The binder covers a mostly helical patch on an anti-anti-sigma factor from Pseudomonadaceae. Leucines, valines and small serines make up much of this surface, along with a few charged side chains. The binder is a 92-residue miniprotein that meets the patch mainly through its first and third helices.

Target sequence: MMAASIREGRPGELLLEGVLDHACGSALRARGHELIAGSQASTLLVDCSAVQRSTSVGLSLLLCFLRDAKAAGKSLRVRALSDELRQLAGVSGLSEILELD

Starting binder sequence: MIPPELLVREILNFALFVENDPDSFSKEDLKEFRENLKEFKRAAKAAGIKILGGGRYEVFREGTEESAKALEKMLKSMKPIKKRLLKEFLEQ

The two are predicted to dock like this:
Amino acid sequence: MMAASIREGRPGELLLEGVLDHACGSALRARGHELIAGSQASTLLVDCSAVQRSTSVGLSLLLCFLRDAKAAGKSLRVRALSDELRQLAGVSGLSEILELD
Amino acid sequence: MIPPELLVREILNFALFVENDPDSFSKEDLKEFRENLKEFKRAAKAAGIKILGGGRYEVFREGTEESAKALEKMLKSMKPIKKRLLKEFLEQ
């Protein structure tokens, strides 16, 4: 089971990976905040293609990252969100807010 | 028709999100959400799902098409309060 992580690969491209659950949520929240605030890009993309499994923490983290980006004057989009999380986002009215790619 | 279990998982995910940072939300909107959540819990029970707290639930009976539709309608009626809470969170 891979530990969850987030890192900036290419400028403005944040790779989220691993298993997203409550055990890793606080550390991912803090690391994502640092990356978003410190990124040289003004348009950010969170890539979820390497996320193996996620609980509700995944949507909560993405919302926190979106708030961090807005606070930094940046935009943030999400790529490769799983079908389950897309469906949950849809019934929640989050799809429009998260700007899913 | 959306399966009742998925509807329950969605609202519980949202409730956990809200309760993780209650200071990001107005007390009035939190109160409204919690009252609507009580009504959602009653509709979920009618559909055979008991919400236990802490993001957990138990399926104790198979629901009917009618109870599943009622639960979906209840979740849809919560869209305005959920959108207000999200706007409040994002404008912090």

Each round mutates the parent, the best design so far, and is compared with it. Every structure, gain, loss and tie described here comes from computation, with nothing measured at the bench.

## Round 1: L12N

L12, in the binder's first helix, has no regular partner on the target. Changing it to asparagine is predicted to be harmless, and the parent stays. N12 finds no partner either, which may explain the tie, although binder E10 loses its hydrogen bond to target S92.

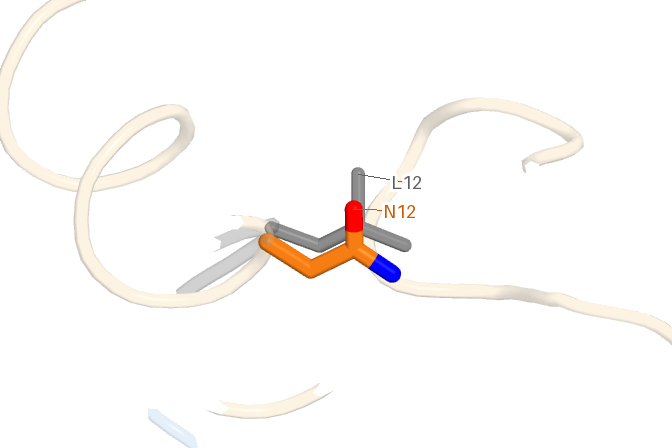
L12N is shown with the old side chain in gray and the new in orange; target residues, blue in these close-ups, are too distant to appear here. In every panel, a dashed line is a polar contact in that particular model; the text counts only contacts that most of the models share.

## Round 2: F14Y

F14, also in helix 1, makes no lasting contact with the target. The tyrosine variant ranks about the same and is set aside. Y14 hydrogen-bonds to the backbone of target S92, but binder E10 loses its own bond to that serine and its contact with target L88, so the changes may cancel.

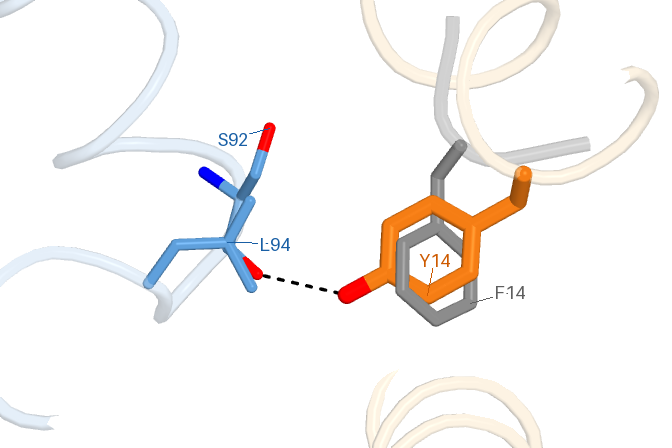
F14Y beside target S92 and L94.

## Round 3: R84V

Valine replaces the binder's R84, a helix 3 residue that does not engage the target. Predicted affinity is essentially unchanged, so the starting design remains the parent. The valine also stays out of the interface, which probably accounts for the result.

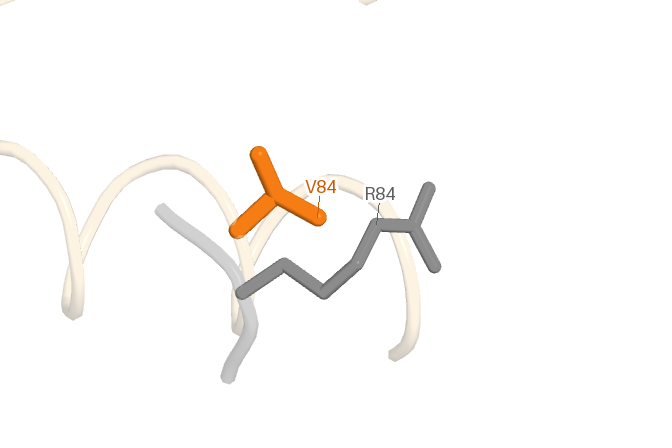
R84V, with no target residue near enough to draw.

## Round 4: E10S, L12N and F17L

All three mutations fall in helix 1. E10 lies against target L88 and S92 and hydrogen-bonds to the latter, L12 has no consistent contact, and F17 rests on target S60 and L63. This variant is a far better predicted binder and becomes the parent.

S10 keeps the bond to target S92 with a much shorter side chain, N12 grazes target S56, and L17 still meets target L63. Elsewhere, binder L6 reaches target V91, and binder R9 gains hydrogen bonds to target S54 and S56. Smaller side chains may let the helix settle closer, though this round cannot divide the credit.

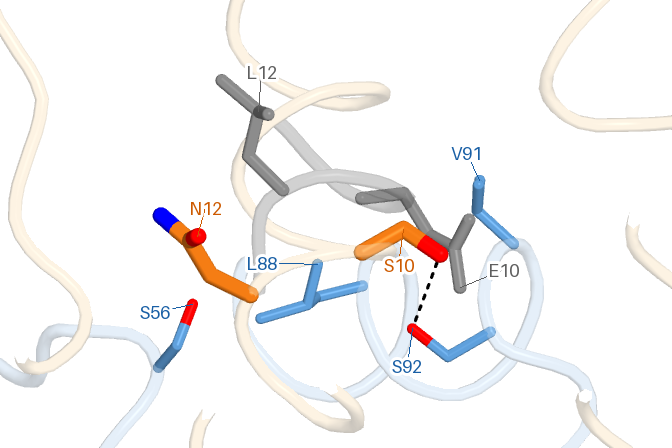
E10S and L12N with target S56, L88, V91 and S92.

## Round 5: I2Y, S10H and F89V

I2, in the binder's opening loop, touches target V91, and S10 hydrogen-bonds to target S92. F89, in helix 3, lies across target L63, C64 and R67. The triple mutant ranks far worse and is dropped.

It cannot be placed reliably on the target, so there are no new contacts to read. Histidine might crowd position 10, and valine might leave a gap where the phenylalanine ring sits.

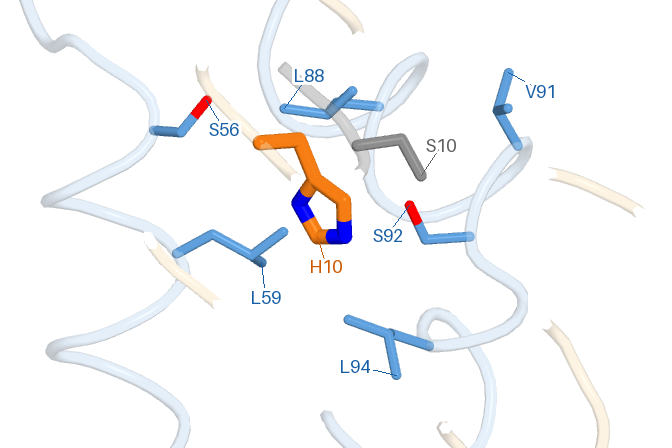
S10H among target S56, L59, L88, V91, S92 and L94.

## Round 6: M1D and S10E

M1, at the start of the binder, has no settled contact, while S10 sits against target S92 and bonds to it. Predicted affinity is much lower with both positions acidic, and the parent stands.

D1 stays unengaged. E10 touches target V91 and S92 without the hydrogen bond, and binder D21 loses a salt bridge to target R29. Glutamate is the likelier culprit because it lies in the interface, but the two mutations are not separated here.

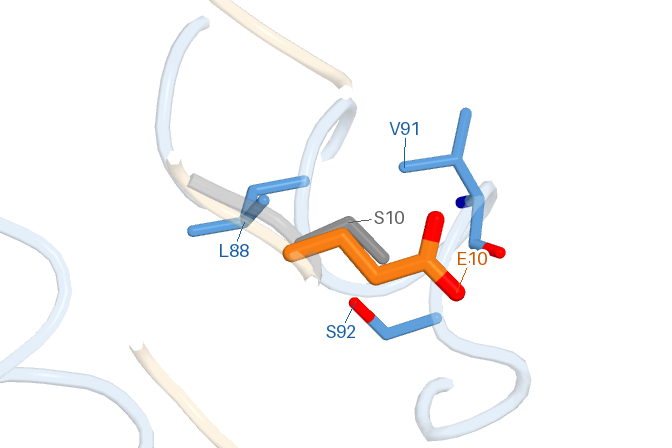
S10E next to target L88, V91 and S92.

## Round 7: I2L and L7Y

Binder I2 rests on target V91, which L7 of helix 1 only brushes. The pair of mutations is predicted to be harmless, and neither is carried forward. L2 makes glancing contact with target Q87 and V91, and Y7 is as loosely engaged as the leucine, suggesting a tolerant edge of the interface.

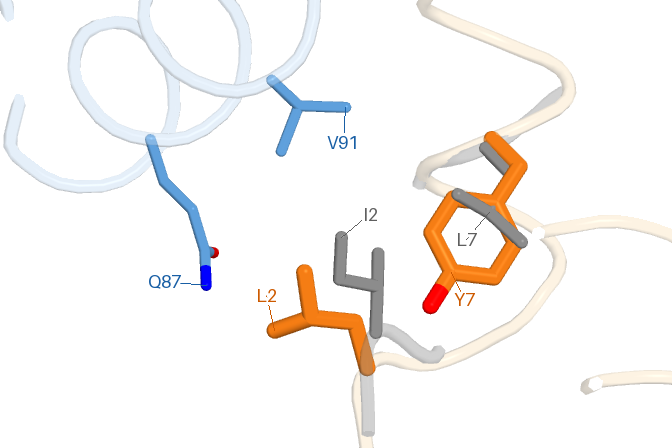
I2L and L7Y near target Q87 and V91.

## Round 8: G54W and F89H

G54, in a binder loop, skims target H22 and V57, while F89 covers target L63, C64 and R67. Together the mutations are predicted to weaken binding greatly, so both are discarded.

W54 only grazes target H22. H89 retains the phenylalanine's neighbors and adds a hydrogen bond to the backbone of target L63. A polar ring may suit this greasy spot poorly, or tryptophan may strain a loop that needs glycine's flexibility.

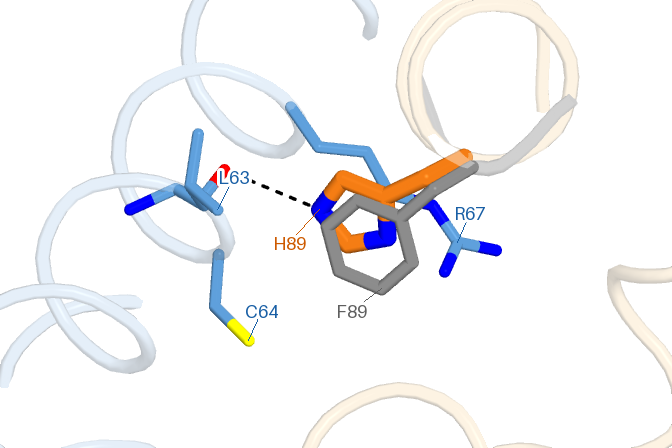
F89H against target L63, C64 and R67.

## Round 9: R9K and R56K

R9, in helix 1, forms a salt bridge with target E84, leans on target L88 and hydrogen-bonds to target S54 and S56. The binder's R56, in strand 2, has no stable contact. With lysine at both positions the design ranks about level, and the parent keeps its arginines.

K9 loses the bond to the backbone of target S54 but preserves the rest, and K56 meets target H22. A long, positive side chain seems to supply most of what position 9 needs.

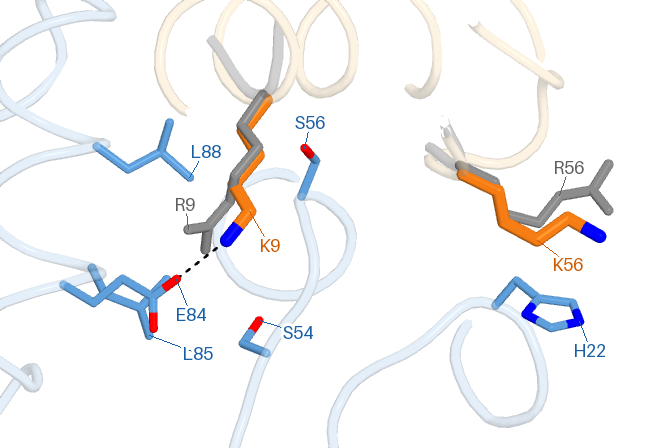
R9K and R56K with target H22, S54, S56, E84, L85 and L88.

## Round 10: N13M and L90Y

N13, in helix 1, touches target L59 and hydrogen-bonds to target S92. L90, in helix 3, sits against target L66 and R67. The result is a much poorer predicted binder, which is not kept.

M13 spreads over target L59, S60 and L63, while Y90 leaves the leucine's partners for target E96 and I97. Binder R9 also loses its hold on target S54 and L88. Either larger side chain could be shifting the binder, so the blame is unresolved.

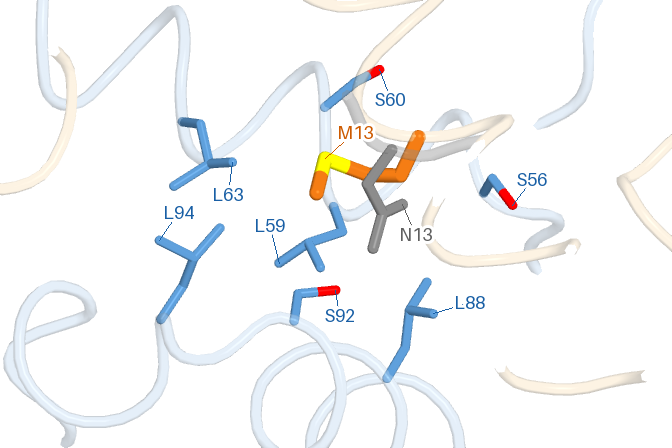
N13M surrounded by target residues including L59, S60, L63 and S92.

## Round 11: F14Y and L75F

In this parent, F14 lightly touches target S92 and L94, and L75 of helix 3 just reaches target V91. Predicted affinity is higher with the two mutations, and both enter the new parent.

Y14 hydrogen-bonds to the backbone of target S92, and F75 makes fuller contact with target V91. The larger ring at 75 plausibly closes a gap that leucine leaves open. The tie for F14Y in round 2 also points toward F75, although that was a different parent.

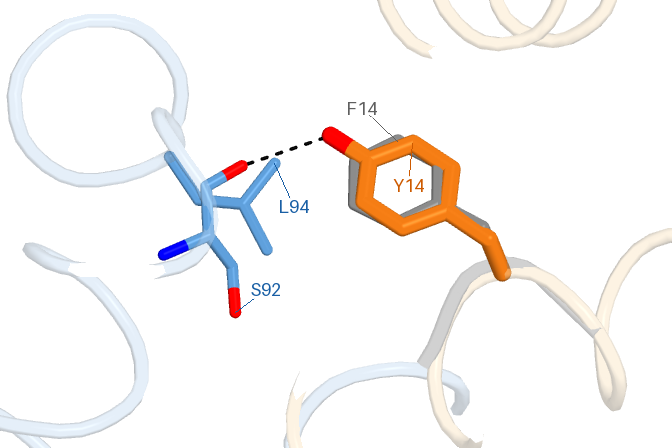
F14Y with target S92 and L94.

## Round 12: L16T, N20R and L86P

In helix 1, L16 covers target S56, V57 and S60, and N20 touches target R29. In helix 3, L86 nestles among target L63, L94 and I97. The combination is predicted to be very harmful and is rejected.

No dependable bound structure emerges. Proline could disrupt helix 3, threonine offers less nonpolar surface than leucine, and the new arginine may repel target R29. Any of these might contribute.

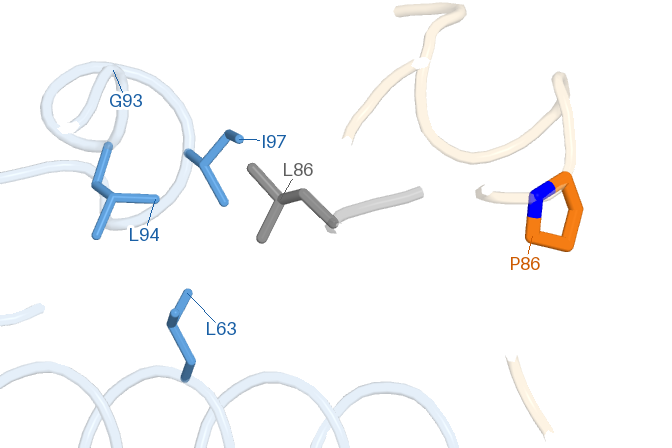
L86P, with the variant laid onto the parent's pose, near target L63, G93, L94 and I97.

## Round 13: S10E

This time S10, which touches and hydrogen-bonds to target S92, changes alone. Predicted affinity is far lower, so serine stays.

E10 makes the same contacts with target S92, but binder Y14 loses its bond to that residue's backbone and binder L17 parts from target L63. Glutamate's bulk or charge probably keeps the helix from seating well. That supports a real share for E10S in the gain of round 4.

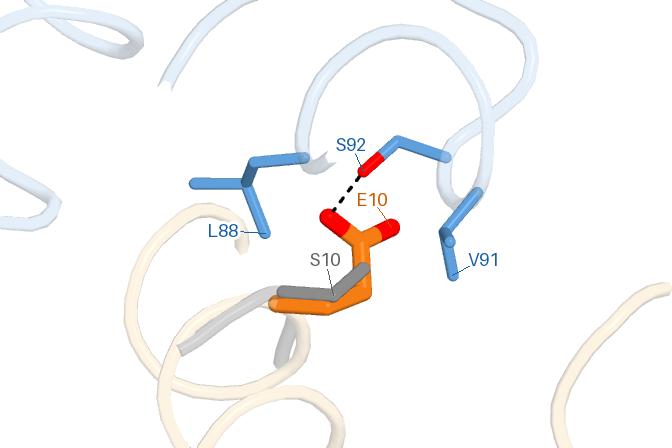
S10E alongside target L88, V91 and S92.

## Round 14: L17Y, D21E and F89W

Binder L17 rests on target S60 and L63. D21, in the loop after helix 1, forms a salt bridge with target R67, and F89 touches target L63, C64 and R67. Enlarging all three gives a design that ranks much worse and is abandoned.

Each new residue keeps the old partners, and the backbone of W89 adds a hydrogen bond to target R67. However, binder R9 loses its bond to target S54, and binder N13 and L16 lose touch with target S60. The added bulk may push helix 1 out of place.

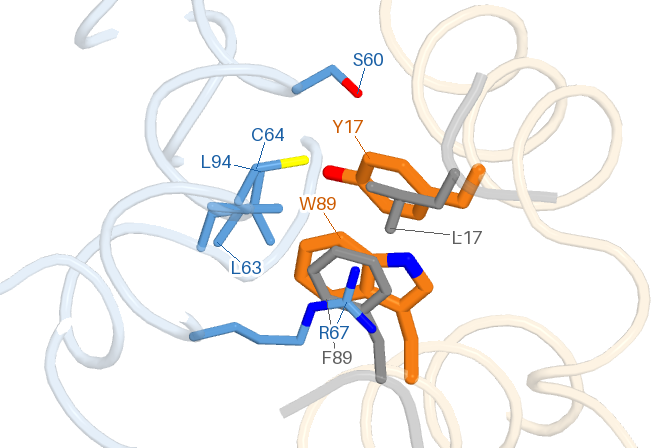
F89W and L17Y with target S60, L63, C64, R67 and L94.

## Round 15: D21W

Tryptophan replaces the binder aspartate that pairs with target R67. The mutation is predicted to weaken binding, and D21 is retained. W21 lies against target R29 and C64, but this new packing apparently does not repay the lost salt bridge.

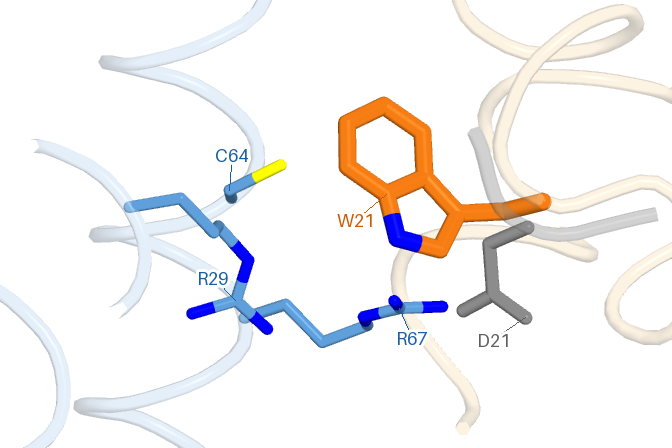
D21W near target R29, C64 and R67.

## Round 16: Y14F

Binder Y14 hydrogen-bonds to the backbone of target S92, and this mutation removes its hydroxyl. Predicted affinity hardly moves, so the parent keeps tyrosine. F14 rests against the same serine without the bond, which therefore seems dispensable. That leaves L75F as the likely source of the gain in round 11.

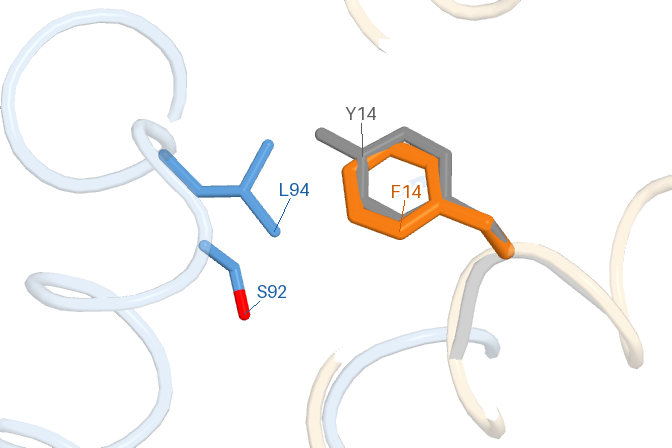
Y14F beside target S92 and L94.

## Round 17: L6F, L16F and F25Y

In helix 1, L6 touches target Q87, L88 and V91, and L16 touches target S56, V57 and S60. The loop residue F25 has no regular contact. This variant is a far poorer predicted binder, and the parent is unchanged.

F6 trades target V91 for E84, F16 loses target S56, and Y25 remains uninvolved. Rigid rings may fit these two leucine sites badly, though neither is tested alone.

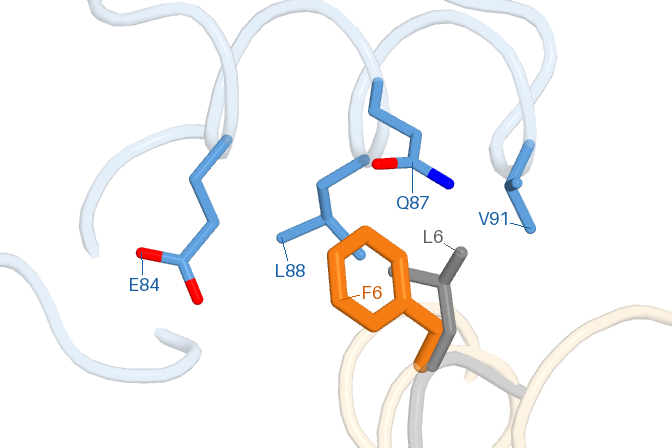
L6F with target E84, Q87, L88 and V91.

## Round 18: N13I

In the current parent, N13 hydrogen-bonds to the backbone of target S60. Isoleucine here is predicted to be helpful, and the variant becomes the parent.

I13 gives up the bond and fits among target S56, L59, S60, L88 and L94. This leucine-rich pocket probably prefers a compact nonpolar side chain to an amide. Methionine in round 10 is also nonpolar, but it is longer and comes paired with L90Y.

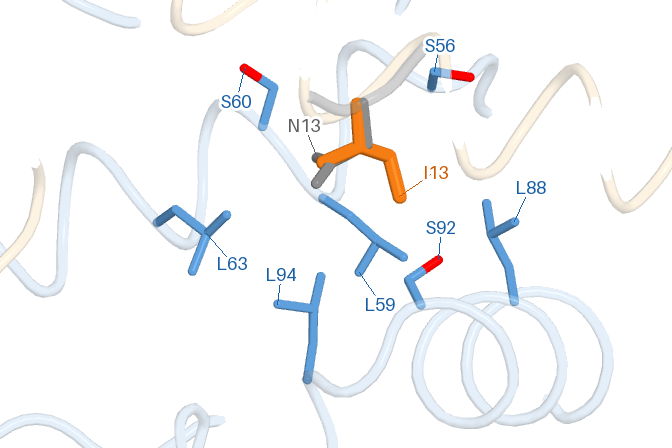
N13I among target residues including S56, L59, S60, L88 and L94.

## Round 19: R56A

The binder's R56 now leans on target H22 from strand 2. Trimming it to alanine is predicted to be harmless, with no gain to displace the parent. A56 no longer engages the target, suggesting that the histidine contact adds little.

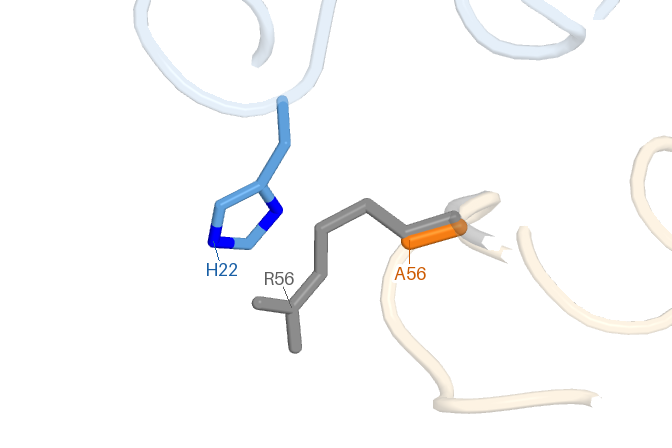
R56A near target H22.

## The best design and what the target favors

The round 18 design is the best overall and ranks far better than the start, with a confidently predicted interface. It carries E10S, L12N, N13I, F14Y, F17L and L75F.

Final binder sequence: MIPPELLVRSINIYALLVENDPDSFSKEDLKEFRENLKEFKRAAKAAGIKILGGGRYEVFREGTEESAKALEKMFKSMKPIKKRLLKEFLEQ

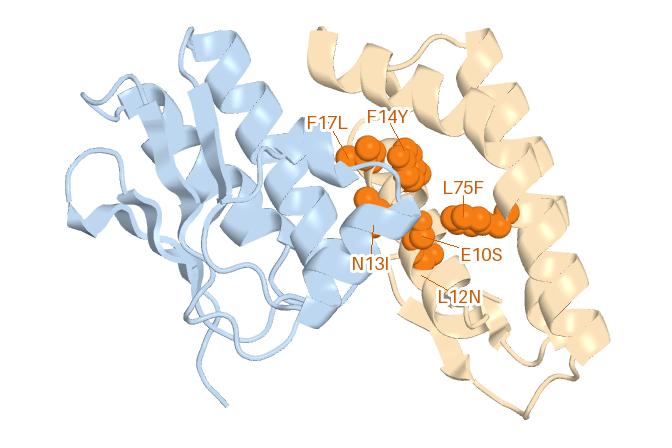
The whole final complex, with the target in pale blue, the binder in pale orange and side chains that differ from the start as orange spheres.

The predictions favor a first helix that fits closely against the target. The clearest preferences are a small serine at binder position 10, beside target S92, and a compact nonpolar isoleucine at 13, among the target's leucines. Position 9 accepts arginine or lysine opposite target E84, and 14 accepts phenylalanine or tyrosine. Leucines at 6, 16 and 17 complete this face, though the evidence for them comes from combined mutations.

On helix 3, the predictions favor phenylalanine at 75 against target V91, with L86, F89 and L90 covering the area around target L63 and R67. Binder D21 supplies a negative charge for that arginine. Binder positions 2, 7, 12, 56 and 84 each tolerate at least one substitution and appear less important.

The changes most clearly worth avoiding are glutamate at 10 and trading the salt bridge at 21 for tryptophan. Combinations that put aromatic rings at 6, 16, 17 or 90, replace F89, or introduce proline into helix 3 also rank far worse. On this surface, predicted affinity seems to depend more on side chains of the right size than on extra hydrogen bonds.